Substitutions in a minibinder against a YadA-like membrane anchor protein

The target is the trimeric autotransporter adhesin YadA-like C-terminal membrane anchor domain-containing protein of Enterobacteriaceae.

Target sequence: MNNNSNQQFKSLHDEVDNNRKQANAGISGAMAMAGLPQVQTNQHVMFSAGGATYNGESALAVGASVNFNANVIAKVSFSDDTANNMGASVGIGMGF

Starting binder sequence: SNLTESLIEGLLIIIVISRENGHSEEFMRDAVRAVVEAYTTESGFSEELGERIFNLLFKEFMRAFREGKSPEEAARILREAHEEALN

A model of the two together, with the target as the first chain:
Amino acid sequence: MNNNSNQQFKSLHDEVDNNRKQANAGISGAMAMAGLPQVQTNQHVMFSAGGATYNGESALAVGASVNFNANVIAKVSFSDDTANNMGASVGIGMGF
Amino acid sequence: SNLTESLIEGLLIIIVISRENGHSEEFMRDAVRAVVEAYTTESGFSEELGERIFNLLFKEFMRAFREGKSPEEAARILREAHEEALN
């Protein structure tokens, strides 16, 4: 029979471990989105996919990037990680 | 959600920059389709639901684009179309 202190202590340890897993999974999602290829200068749009791992957790990402002109690109990306979290990102870039 | 808001933000970027650059409807269709397809793929939606989402969003996207809607008004219209597509 477990005493109440042992159950509380184990429950806290499990929560801390889960929080670390969640954090590592989220980082892998950000890495996956950051690694996605972007549209090339001779294309209008690109659909892209990529993945990343971080400290035992992983994520997959997909994205779309748009080449508006010689100087302006935008990207939208989405991720799903091994802890079942989803992420999204939007960015715009201007070159010279 | 983060996914939906990023979808909407991506569509708004396409509207604003396409107005500035004078991009064709075909250019905008390709851009919107790519963004919506990435969104629906990540969301795990069926191909059929993804196509419905694209059709409704692109219809309202072009309406907002042609009518000169502000980004704020366009975002509201696109959010409503997205919700309609999902029922």

None of these binders was made or assayed, and all structures and binding effects are computed predictions.

In the L3V/G10I mutant, the predicted interaction is greatly weakened relative to the parent, meaning the best design so far. Binder Leu3 originally rests against target Phe78, Met86 and Ala88, while Gly10, also in the first helix, grazes target Val76 and Val90. The mutant cannot be placed reliably. Valine may reach too little, or isoleucine may crowd the space glycine leaves, but the effects cannot be separated.

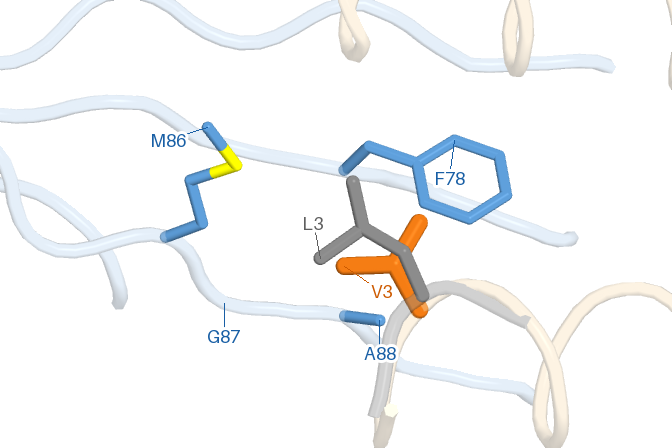
L3V overlaid on the parent's pose near target Phe78, Met86 and Ala88, with the old side chain gray, the new one orange and target residues blue. Throughout, dashed lines are the polar contacts of just the one model drawn; the description keeps to bonds found in a majority of the models.

For I13T, predicted binding falls far below the parent's. Binder Ile13 lies against target Phe68, and with threonine no dependable arrangement emerges. A shorter side chain bearing a hydroxyl probably suits these nonpolar surroundings poorly.

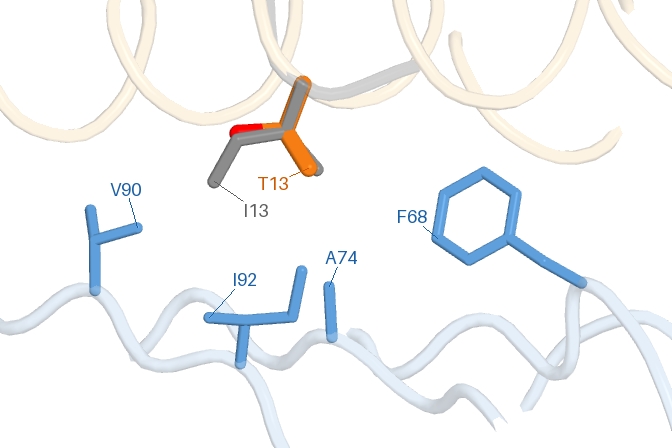
I13T overlaid on the parent's pose, with target Phe68, Ala74, Val90 and Ile92.

The T41M mutant is predicted to engage the target less strongly than the parent does. Thr41, in the binder's second helix, contacts target Phe47. Methionine is more hydrophobic but also longer and more flexible, and may not fit here, although the mutant's placement is too uncertain to tell.

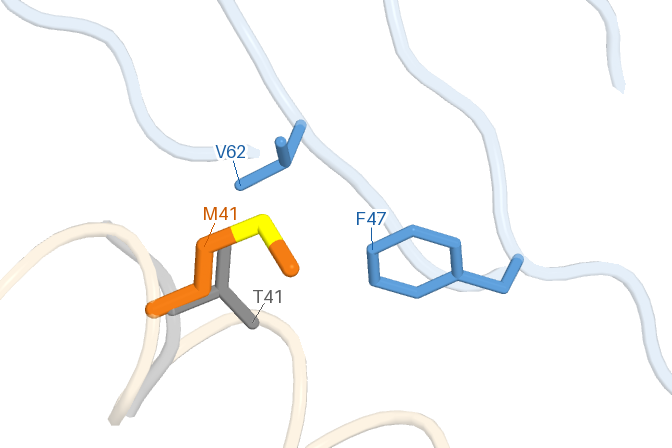
T41M beside target Phe47 and Val62.

Judged against the parent, the D30F mutant's modelled hold is much looser. Binder Asp30 only brushes target His44 and Val45, and the phenylalanine version has no well-defined binding mode. Such marginal contacts do not explain the loss.

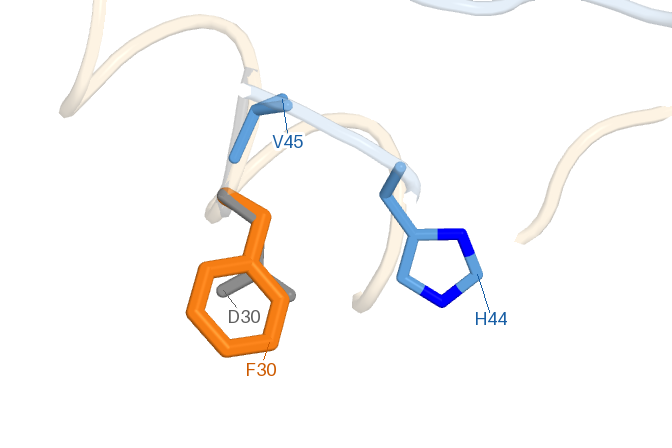
D30F overlaid on the parent's pose, with target His44 and Val45.

Mutant E9Y has a much lower predicted affinity than the parent. Binder Glu9 just reaches target Val90, and with tyrosine the complex becomes uncertain. As at position 30, an acid at the margin, where water can surround it, may be easier to accommodate than an aromatic ring.

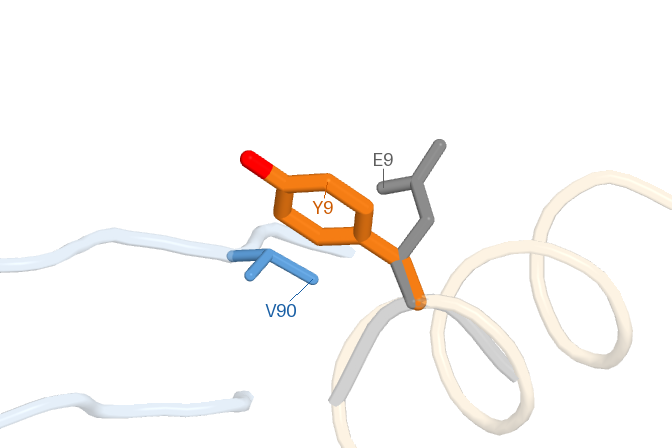
E9Y overlaid on the parent's pose, with target Val90.

With I17L/S43R, the predicted interaction is greatly strengthened, and this mutant becomes the parent. Binder residue 17 meets target Phe68 as either isoleucine or leucine, and neither serine nor arginine at 43 makes a lasting contact. Binder Ile13, however, now reaches target Ile92. Leucine branches farther from the backbone and may seat the first helix better, while both new residues generally favor helices. Neither substitution can be credited alone.

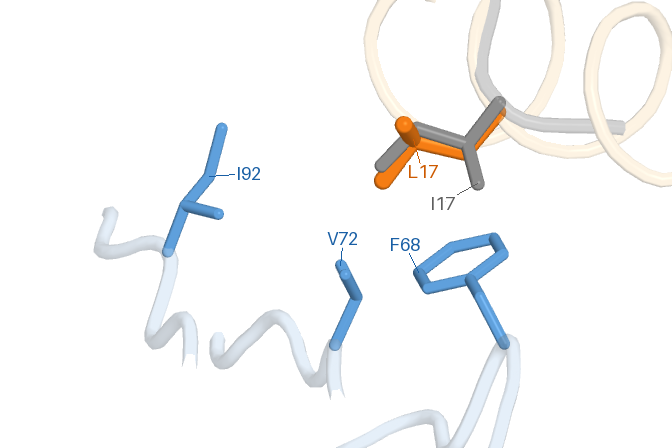
I17L among target Phe68, Val72 and Ile92.

For I14S/E37Y, predicted binding is essentially unchanged, and the parent is kept. Binder residue 14 still touches target Phe68, and residue 37 still touches target Phe47. Binder Leu17 and Ala34 gain contacts with target Val72 and Val45, respectively, while binder Leu3 and Ile13 lose target Ala88 and Phe68. The gains and losses may cancel.

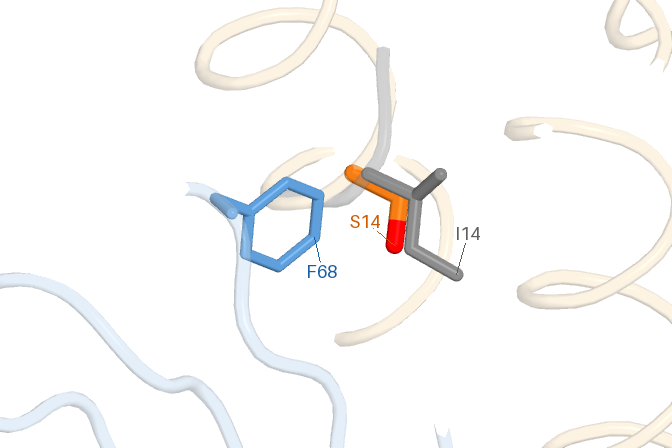
I14S next to target Phe68.

The L17V mutant is expected to bind less strongly than the parent. Valine still reaches target Phe68, but binder Ile13 loses the contact with target Ile92 that appeared with I17L/S43R. Valine, like the original isoleucine, branches next to the backbone, which suggests that leucine's shape helps position its neighbor one turn away.

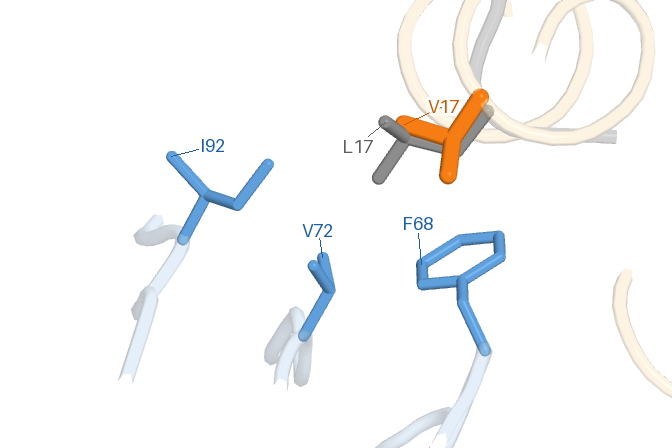
L17V among target Phe68, Val72 and Ile92.

Compared with the parent, H23F/A34M has a far looser predicted grip. His23, in a binder loop, lies against target Phe68 and hydrogen bonds to its backbone, while binder Ala34 skims target Val45, Phe47 and Ala64. No trustworthy complex is obtained for the mutant. A phenylalanine side chain cannot form such a hydrogen bond, and methionine may be too large for alanine's space, so either could be responsible.

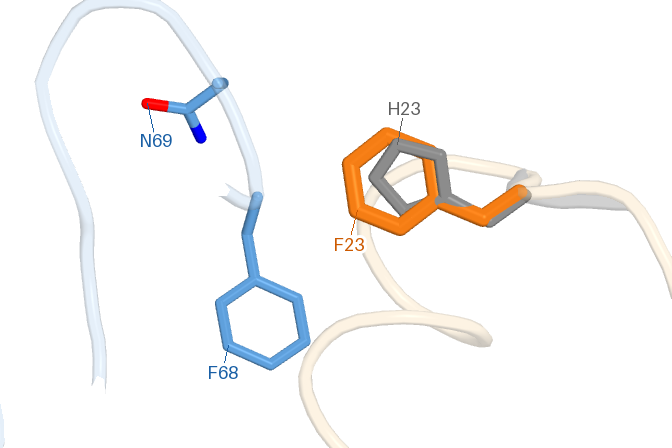
H23F overlaid on the parent's pose, with target Phe68 and Asn69.

The computed affinity of A38L is far lower than the parent's. Binder Ala38 nestles among target Phe47, Val62, Gly63 and Phe78, whereas the leucine mutant has no settled position. Because glycine lacks a side chain, the target probably offers a shallow hollow here that accepts a methyl group and little more.

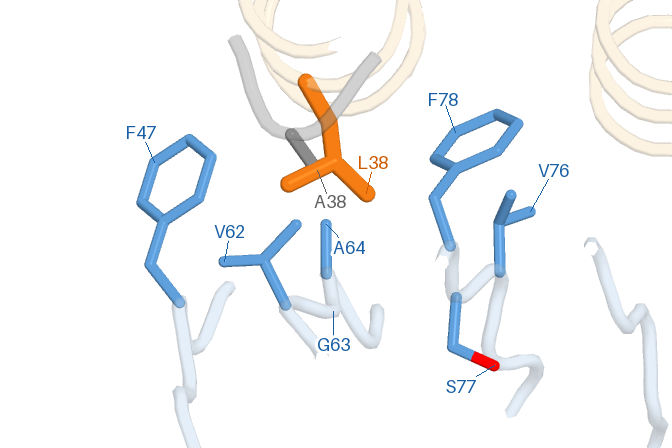
A38L with target residues including Phe47, Val62, Gly63 and Phe78.

In the S6A mutant, the modelled interaction is strengthened, and the substitution is carried forward. Binder residue 6 lightly touches target Val76, Phe78, Ala88 and Val90 in both forms. Its faint contact with target Ser89 disappears, and binder Leu3 loses target Ala88. With no contact added, the benefit plausibly comes from removing a hydroxyl from nonpolar surroundings, or from alanine's preference for helices.

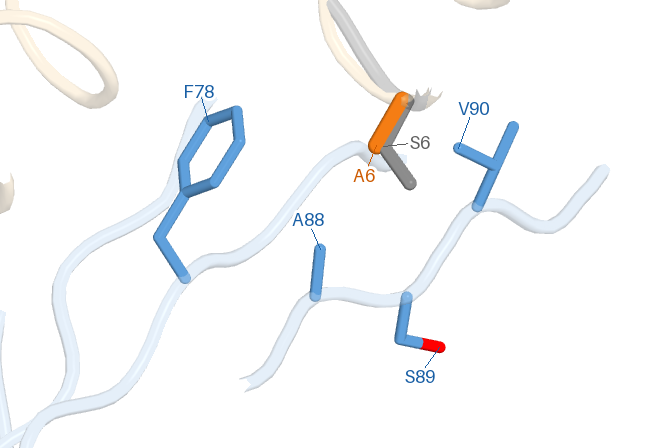
S6A facing target Phe78, Ala88, Ser89 and Val90.

For A38Q/Y39I, predicted binding is sharply weakened relative to the new parent. Binder Gln38 keeps alanine's partners and adds hydrogen bonds to the backbone of target Ser48 and Gly63, while binder Ile39 touches target Phe78 as tyrosine does. Elsewhere, binder Leu17 gains target Val72 and binder Ala34 gains target Phe47, but binder Leu3, Val35 and Glu42 lose target Phe78, Ala64 and Val62, respectively. As with A38L, bulk at position 38 may disturb the fit, here outweighing new hydrogen bonds, although Y39I could contribute.

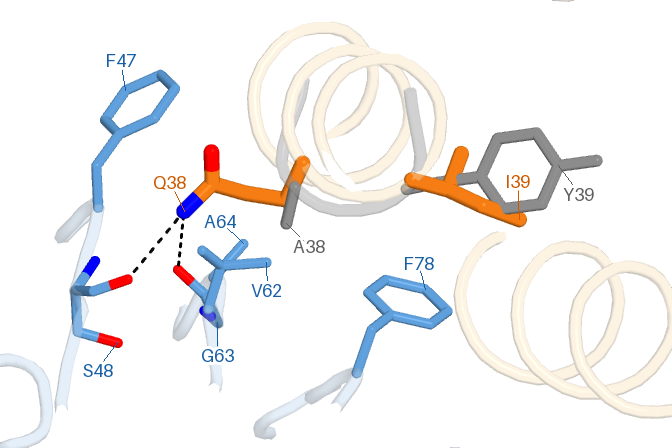
A38Q/Y39I with target Phe47, Ser48, Val62, Gly63, Ala64 and Phe78.

The L3E/I14M mutant is predicted to engage the target far less strongly than the parent. Binder Leu3 covers target Phe78, Met86 and Gly87, and binder Ile14 meets target Phe68, but the mutant's contacts cannot be assigned with confidence. A charge on leucine's hydrophobic patch is a likely cost, though the methionine's share is unknown.

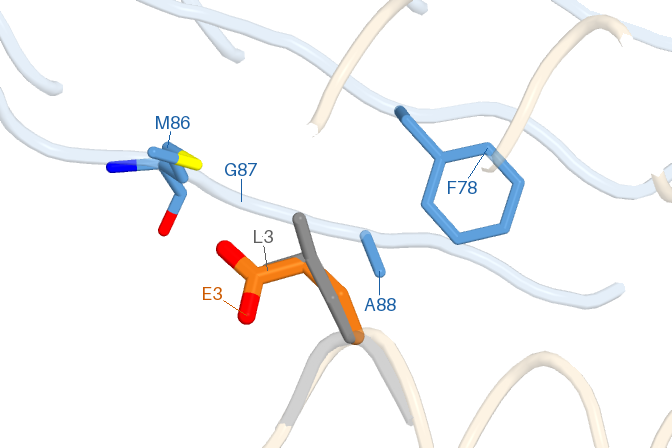
L3E overlaid on the parent's pose, with target Phe78, Met86, Gly87 and Ala88.

Set against the parent, I14F has a looser computed hold. Phenylalanine keeps isoleucine's contact with target Phe68 and extends to target Val66 and Ala74. Binder Leu17 gains target Val72, while binder Ile13 loses target Phe68. The ring may displace its neighbors, so that touching more of the target gives a poorer fit.

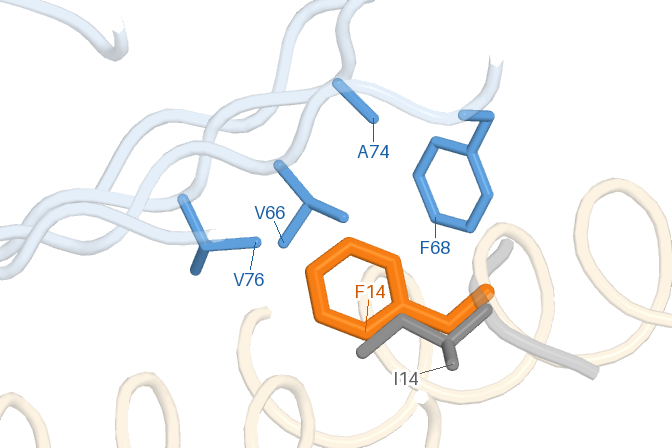
I14F among target Val66, Phe68, Ala74 and Val76.

Mutant F27K/E42K has a predicted affinity similar to the parent's and is not retained. Binder Phe27 contacts target His44, Val66 and Phe68, of which lysine keeps only His44. Binder Glu42 hydrogen bonds to the backbone of target Asp80 but sits near its negative charge, whereas Lys42 forms a salt bridge with it. Target Phe68 also gains binder Asn21 and loses binder Ile13. Better charge pairing at 42 may offset lost aromatic packing at 27.

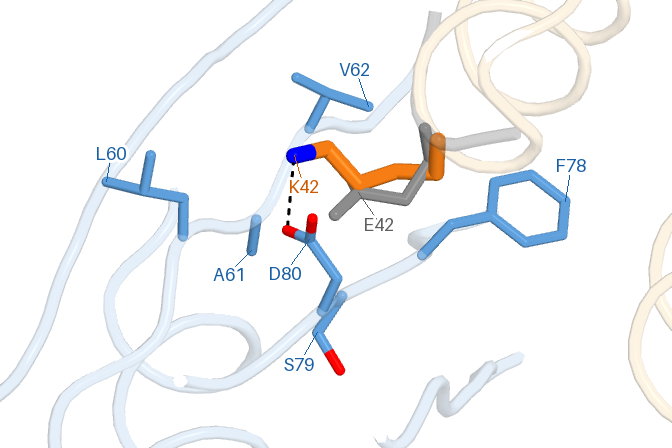
E42K with target residues including Val62, Phe78, Ser79 and Asp80.

With E42I, the predicted interaction is strengthened, and the substitution is kept. Isoleucine gives up glutamate's hydrogen bond but removes the like charge beside target Asp80. It retains target Val62, Phe78 and Ser79 and also lies against Ala61, Asp80 and Met86, while binder Asn21 gains target Phe68. Relief of repulsion and wider nonpolar contact probably both help.

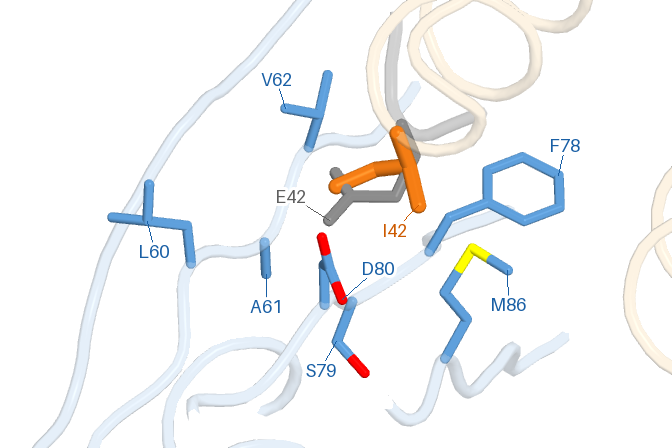
E42I with target residues including Ala61, Val62, Phe78, Asp80 and Met86.

The best design overall is S6A/I17L/E42I/S43R, which has a confidently modelled interface and is predicted to bind far better than the start.

Final binder sequence: SNLTEALIEGLLIIIVLSRENGHSEEFMRDAVRAVVEAYTTIRGFSEELGERIFNLLFKEFMRAFREGKSPEEAARILREAHEEALN

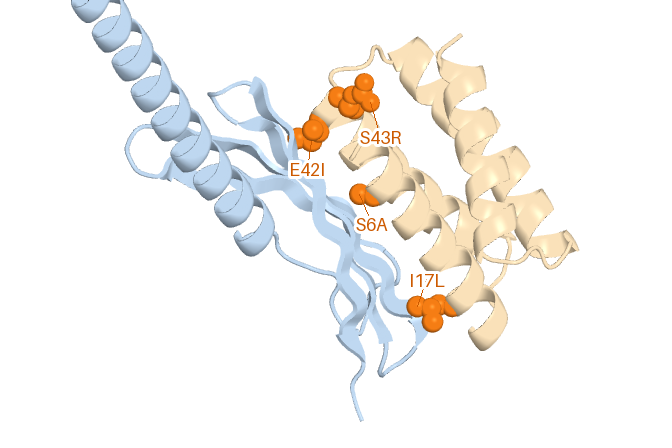
The final complex, with the target pale blue, the binder pale orange and the side chains that differ from the start as orange spheres.

The predictions favor a binder that lays closely fitted, mostly nonpolar side chains across the target's strands. Around target Phe68, the interface is carried by binder Ile14, Leu17, Asn21, Phe27 and the hydrogen-bonding His23, with binder Ile13 nearby on target Ile92. Leucine is preferred at 17 and a hydrophobic residue at 13, while 14 and 27 tolerate polar residues, at least in the double mutants examined. Around target Phe78, Val62 and Met86, the favored binder residues are leucine at 3, alanine at 6 and 38, and isoleucine at 42.

The predictions argue against an acid beside target Asp80, bulk opposite target Gly63, methionine at binder position 41, and aromatic rings at 9, 14 or 30. They also favor keeping binder Leu3, Gly10, His23 and Ala34, although that evidence comes only from paired substitutions. On this surface, the size and shape of a side chain appear to matter more than how much of the target it touches.